A surface that mixes oily helical side chains with polar strand residues poses a chemical problem: a binder must bury the former without leaving the latter short of hydrogen bonds. Here the surface belonged to a DUF3887 domain-containing protein from Aquimarina, and the binder was a nanobody. All structures and binding effects described were computed, not measured.

Target sequence: MKHTLILLFSTVLSMTITAQEADAYKKVTTSFTEHFNQQDAAAIFELYTPETQNDITKEGVAAFVKGCYSQFGKLTQTEFQNTSGKVHTYTATFEKASLSMELLLDDQDKIISIQFDQL

Starting nanobody: QVQLVESGGGLVQAGGSLRLSCAASERTFSIYAMGWFRQAPGKEREFVAAIGSFGGRADYADSVKGRFTISRDNNKNTISLQMNSLKPEDTAVYYCAAVMSFYDAGEKSRYKHWGQGTQVTVSS

The two are predicted to dock like this:
């Protein structure tokens, strides 16, 4: 993380501009990792916003989790990389692949969006 | 990488129908949320329809609700767009899009993989 020169000019007007993982996001990524590895779809379902819960099913979450687990294996690590607005980006290391993971939470720390992509 | 190939575009008279198809190269297609977007000349690419990977609700732009139907076949790694009651304003290049996610709304910035598009032209 190399922000020293720009940060020096900016810190007069800002508390910190260092990209940092918000505590709520760290808690959600930790919970997601544990539930994913246990294939606990009901627990993952509960991490979503109430609005999203009205539009999805626990059975659908279970099929997605099973599909991801079958292809990539256990999720062994999530490493925070950066933020863009409220979106947090991680490297998600699975047994069989490393993926990028983007996470967006609402004001109640519920998942609006979680996405994966090839690095 | 995920490769997406659209087909089924063409010229049709207003009031007619077309069925678009999008084939995906990814063997685990079923873990992708998918969508259709369109772009008319000189306009921004706009949302048409989206479908979640499993059990997710299909979403539609207001301008196409009741006329267009998105569907997916995970055994064939395809999504389709049935377009009925076509209007001249439906004229555009139609793009298939995908992102590895259980469920995402129809925001184009959320989609990471795009096909090259298929032209749909609706004549008066």
């Amino acid at each position: 993380m190399k922000h020293t020169l720009i940060l020096l000019f900016s810190t007069v007007l800002s508390m910190t501009i260092t990209a940092q993982e918000a505590d709520a996001y760290k808690k959600v990524t930790t919970s997601f990792t544990e539930h994913f590895n246990q294939q606990d779809a009901a627990a993952i379902f509960e991490l979503y916003t109430p609005e999203t819960q009205n539009d999805i099913t626990k059975e659908g979450v279970a099929a997605f989790v099973k599909g991801c687990y079958s292809q990539f294996g256990k999720l062994t690590q999530t490493e925070f990389q950066n933020t863009s607005g409220k979106v947090h980006t991680y490297t998600a290391t699975f047994e069989k692949a490393s993926l990028s993971m983007e996470l967006l939470l609402d004001d109640q720390d519920k998942i609006i969006s979680i996405q994966f992509d090839q690095l | 990488q995920v490769q997406l190939v659209e087909s089924g575009g063409g010229l049709v008279q207003a009031g007619g129908s077309l069925r678009l198809s999008c084939a995906a190269s990814e063997r685990t297609f079923s873990i992708y949320a998918m969508g259709w977007f369109r772009q008319a000349p000189g306009k921004e690419r706009e949302f048409v329809a989206a479908i979640g990977s499993f059990g997710g609700r299909a979403d539609y732009a207001d301008s196409v609700k009741g006329r267009f139907t998105i569907s997916r076949d995970n055994n064939k790694n395809t999504i389709s767009l049935q377009m009925n009651s076509l209007k001249p304003e439906d004229t555009a290049v139609y793009y298939c899009a995908a992102v590895m996610s259980f469920y995402d709304a129809g925001e184009k910035s959320r989609y990471k993989h795009w096909g090259q598009g298929t032209q749909v032209t609706v004549s008066s």

Numbering is sequential along each chain, not by an antibody scheme. Target residues are labelled as such; all others belong to the nanobody, whose starting sequence served as the first lead.

## Mutant 1

The complex bearing T28N and R57H was predicted to be tighter than the starting one. In CDR1, N28 kept threonine's hydrogen bond to target Q71. In CDR2, H57 still lay against target D55 but lacked arginine's salt bridge, which therefore seemed dispensable. The contacts did not explain the gain. This mutant became the current lead.

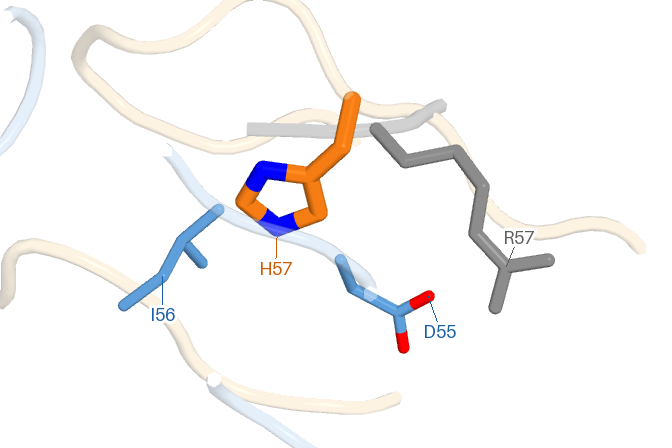
R57H beside target D55 and I56, with the old side chain gray, the new one orange and target residues blue. Each close-up shows one of several predicted models, with close polar atoms joined by dashes; some don't hold up in repeat predictions, and the text doesn't count them.

## Mutant 2

G55L with M100F likely disfavored complex formation strongly. L55 gave CDR2 a new contact with target A63. In CDR3, F100 kept the backbone hydrogen bond to target F116 but exchanged target F72 for F64 and L99. The nanobody shifted, and I31 lost target F64, G67 and C68, suggesting crowding by the rigid ring.

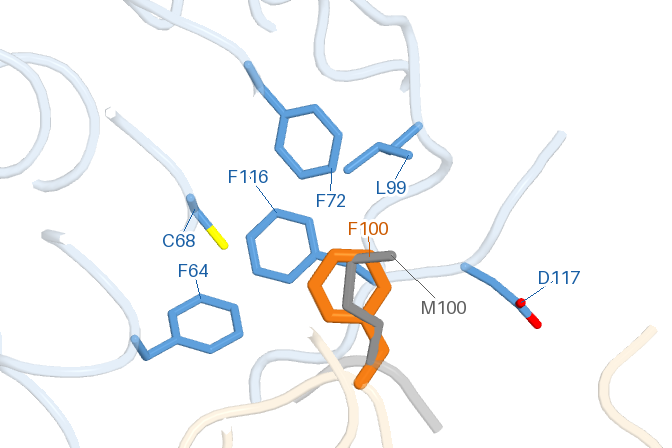
M100F among target F64, C68, F72, L99 and F116.

## Mutant 3

Set against the current lead, the M100F/Y103A mutant showed far inferior predicted binding. F100 reached additional hydrophobic residues, but the pose moved and I31 shed the same helix contacts. A103 retained target I56 but could not reach target T52 as tyrosine had.

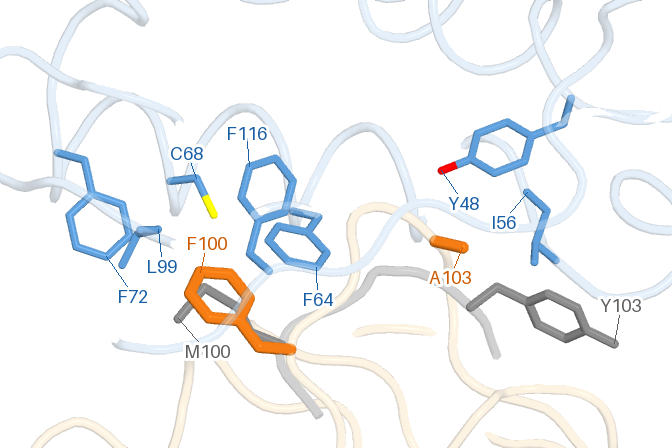
M100F and Y103A with target I56, F64, F72 and F116.

## Mutant 4

The complex carrying I31L, S53L, G55Y and H57W was likely looser than with the current lead. L31 gave up target F64, which L53 now touched and F54 lost. Y55 found no stable partner, and W57 lay against target T57 instead of D55. The extra CDR2 bulk may have unseated F54, although no change was tested alone.

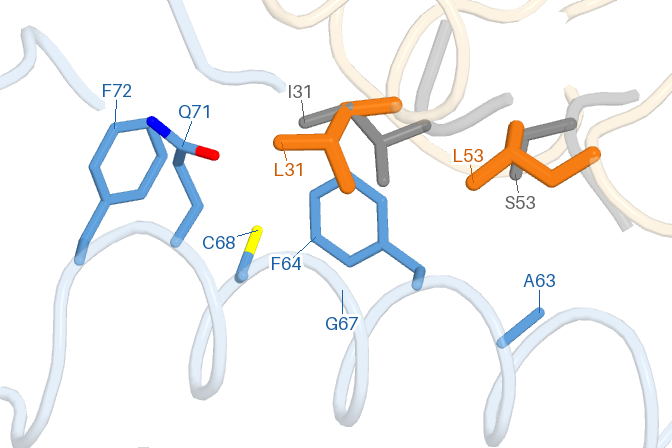
I31L and S53L near target F64, G67, C68 and F72.

## Mutant 5

M100F with D104P was predicted to disfavor complex formation strongly. F100 again contacted target F64 as I31 lost it. Proline could not reproduce aspartate's hydrogen bonds to target S113 and Q115, and R110 also lost its bond to target S113. Either change could have contributed.

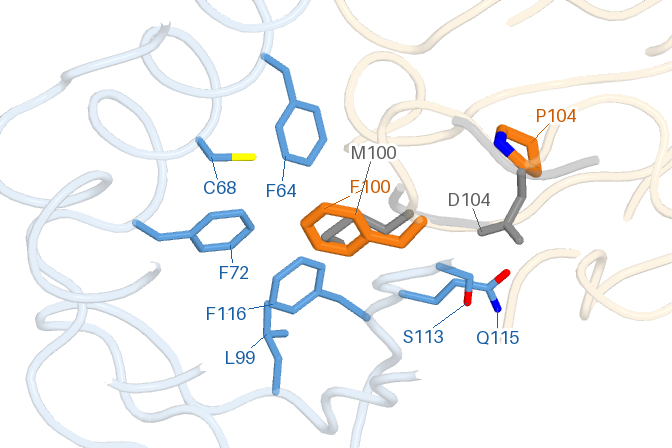
M100F and D104P with target F64, F72, S113, Q115 and F116.

## Mutant 6

Computed binding of the V99T/S101Q mutant was far inferior to that of the current lead. T99 hydrogen-bonded to target Q115, where valine had only packed. Q101, however, lacked serine's bond to the target I114 backbone, and the nanobody shifted, costing CDR1 contacts. A short hydroxyl side chain may fit this strand better than a long amide.

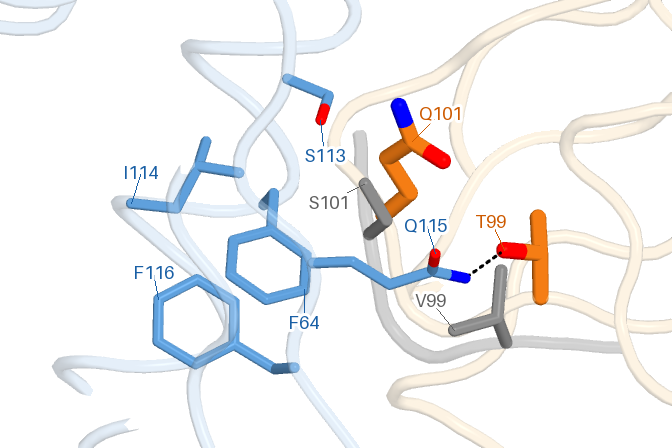
S101Q and V99T beside target I114, Q115 and F116.

## Mutant 7

The complex bearing H57T and F102L was likely tighter than with the current lead. L102 preserved phenylalanine's contacts with target I56, G60, V61 and F64 and added target Y48, suggesting that a branched aliphatic group settled better into this hydrophobic pocket. T57 only grazed target D55, which gained a hydrogen bond from Y103. Both changes were carried forward.

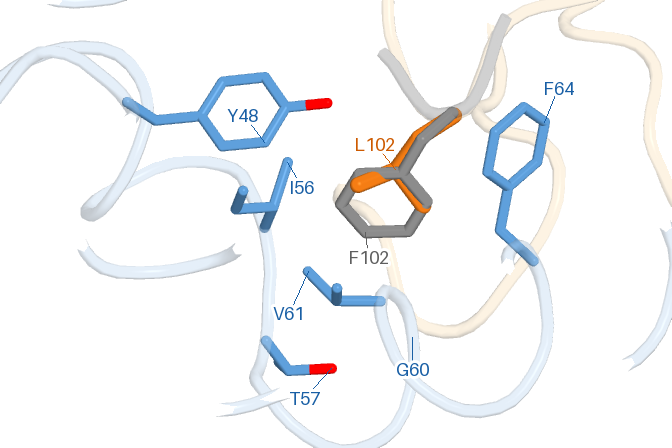
F102L among target Y48, I56, G60, V61 and F64.

## Mutant 8

On this new background, M100F with D104P likely disfavored complex formation. P104 again forfeited the bonds to target S113 and Q115, while F100 spread onto target F64, C68 and L99. I31 lost helix contacts, as in every M100F mutant, consistent with the two side chains competing for space.

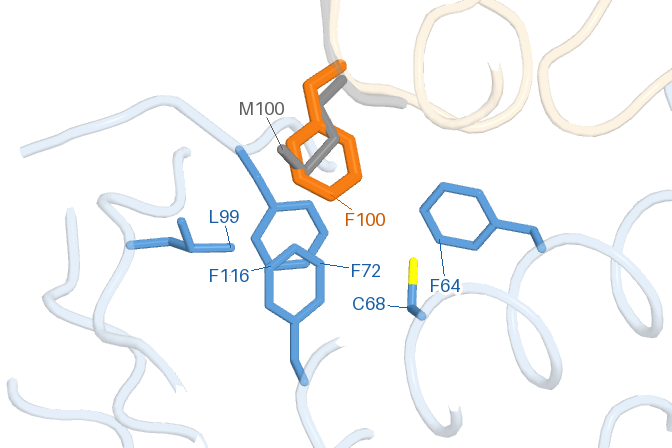
M100F with target F64, C68, F72, L99 and F116.

## Mutant 9

Against the current lead, predicted binding of the F54L/V99W mutant was far inferior. W99 touched only target Q115, as valine had. In a shifted pose, L54 left target G60 and A63 for I56 and V61, while L102 lost target I56 and G60 and S101 lost its bond to the strand. Position 54 appeared to have intruded on the pocket occupied by L102.

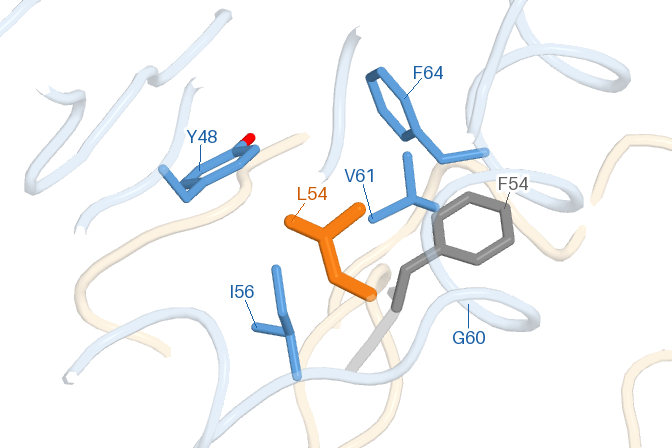
F54L near target I56, G60, V61 and F64, with the old binder laid onto the new pose.

## Mutant 10

The complex with N28D, S53G, F54L and M100L was predicted to be looser than with the current lead. D28 lost the hydrogen bond to target Q71, and G53 made no lasting contact. L100 kept methionine's partners and added target F64. L54 held only target A63, losing G60 and F64, so leucine seemed a poor substitute for the broad ring on this helix.

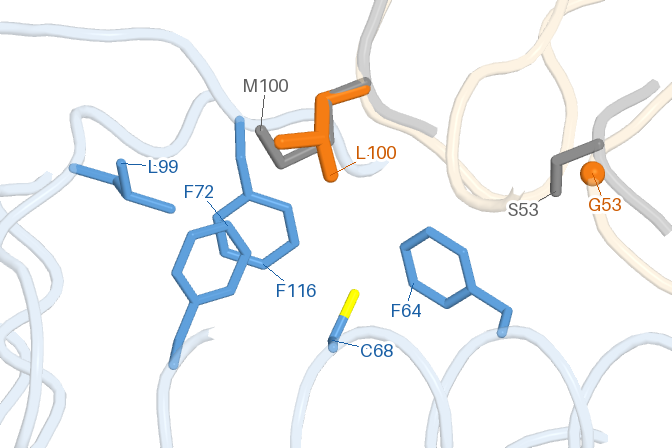
M100L and S53G near target F64, F72 and F116.

## Mutant 11

N28S with Y103V likely disfavored complex formation by a wide margin. S28 still hydrogen-bonded to target Q71 but no longer packed against it. V103 kept target I56, yet lacked the reach and hydroxyl with which tyrosine had engaged target D55. The pose shifted, and both I31 and M100 lost helix contacts.

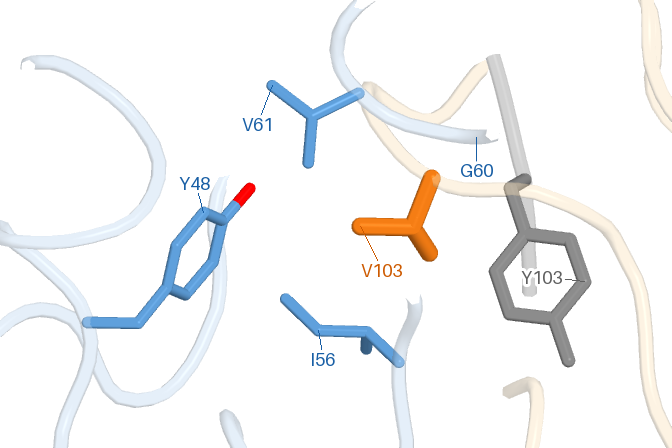
Y103V near target Y48, I56 and V61, with the old binder laid onto the new pose.

## Mutant 12

The F54L/R110K mutant was far inferior to the current lead in modelled binding. L54 again retained only target A63. R110 had formed a salt bridge with target E102 and hydrogen bonds with target S113 and Q115, whereas K110 merely brushed the last. Lysine preserved the charge but apparently could not replace the branched donor geometry of guanidinium.

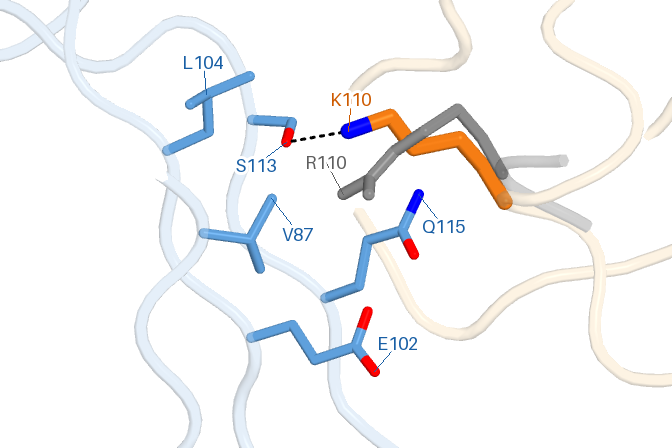
R110K with target E102, S113 and Q115.

## Mutant 13

The complex carrying L102D and D104E was likely looser than with the current lead. D102 hydrogen-bonded to target Y48 but lost target I56 and G60, and placing a carboxylate in this hydrophobic pocket was probably costly. As the pose shifted, E104 bonded to target T57 instead of S113 and Q115.

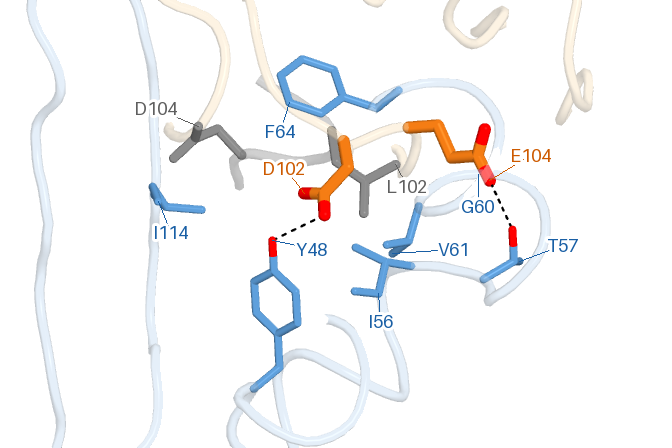
L102D and D104E with target Y48, I56, T57, V61 and F64.

## Mutant 14

Y103N with H113T was predicted to disfavor complex formation. N103 abandoned target D55 and I56 for a bond to the target I112 backbone. T113, at the end of CDR3, lost histidine's bond to target D117. Like alanine and valine, asparagine probably covered too little of tyrosine's footprint.

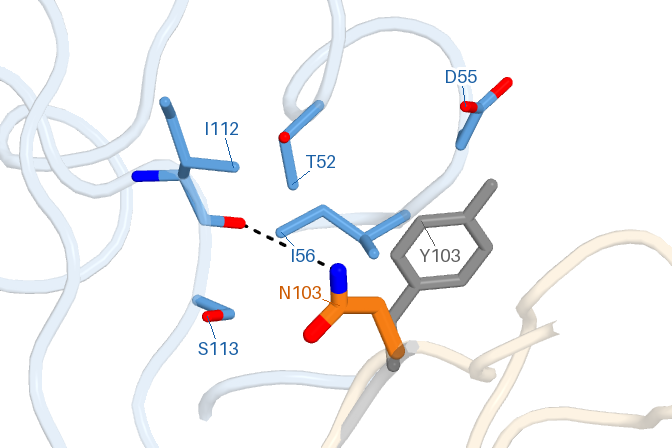
Y103N with target D55, I56 and I112.

## Mutant 15

Set against the current lead, the I31L/G52S/S53A/D104P mutant showed superior predicted binding. L31 kept target G67, C68 and F72 but released F64, against which A53 now packed. S52 made no stable contact. P104 gave up aspartate's hydrogen bonds, and the links from N28, Y103 and R110 to target Q71, D55 and E102, respectively, were lost or reduced to packing. The contacts did not readily explain the gain, though proline may have stiffened CDR3. I31L and D104P had both appeared in poorer mutants, so their value may depend on accompanying changes. All four changes were kept.

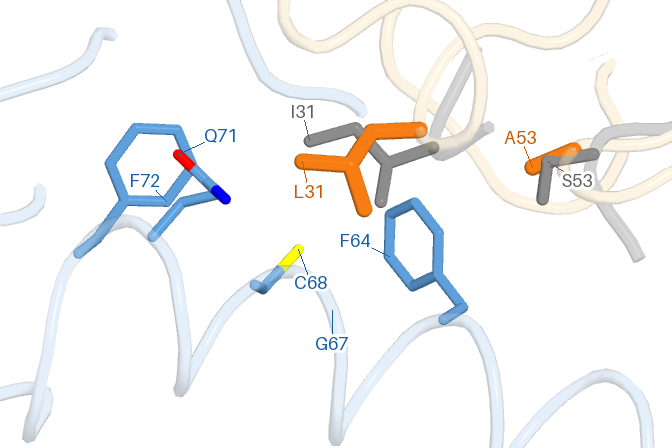
I31L and S53A with target F64, G67, C68 and F72.

## Final design

Mutant 15 was the best overall, with a confidently modelled interface and far stronger predicted binding than the start. It carried T28N, I31L, G52S, S53A, R57T, F102L and D104P.

Final sequence: QVQLVESGGGLVQAGGSLRLSCAASERNFSLYAMGWFRQAPGKEREFVAAISAFGGTADYADSVKGRFTISRDNNKNTISLQMNSLKPEDTAVYYCAAVMSLYPAGEKSRYKHWGQGTQVTVSS

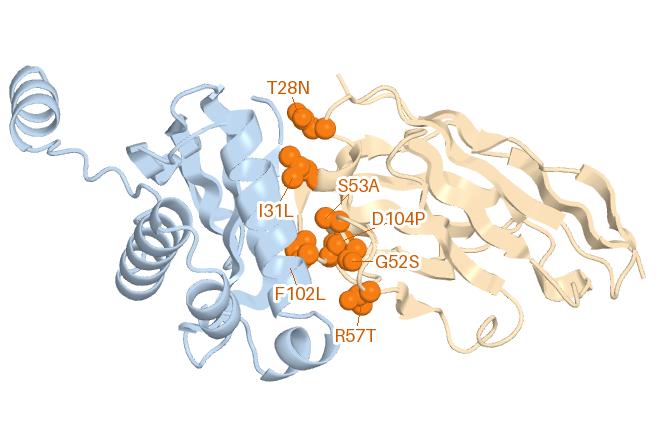
The final complex, with the target pale blue, the binder pale orange and side chains differing from the start as orange spheres.

Because changes always came in groups, preferences at single positions remained inferences. On the target helices, the predictions favored aliphatic residues at 31 and 102, aromatic F54 over target A63 and F64, and Y103 across target D55 and I56. On the target strands, they favored flexible M100 backbone-paired with target F116, small S101 bonded to target I114, R110 along target S113 and Q115, and K112 and H113 facing target E102 and D117. They did not require a positive charge at 57 or aspartate at 104. They argued against phenylalanine at 100, leucine at 54, a charge at 102, smaller residues at 103 and added bulk in CDR2 or at 101.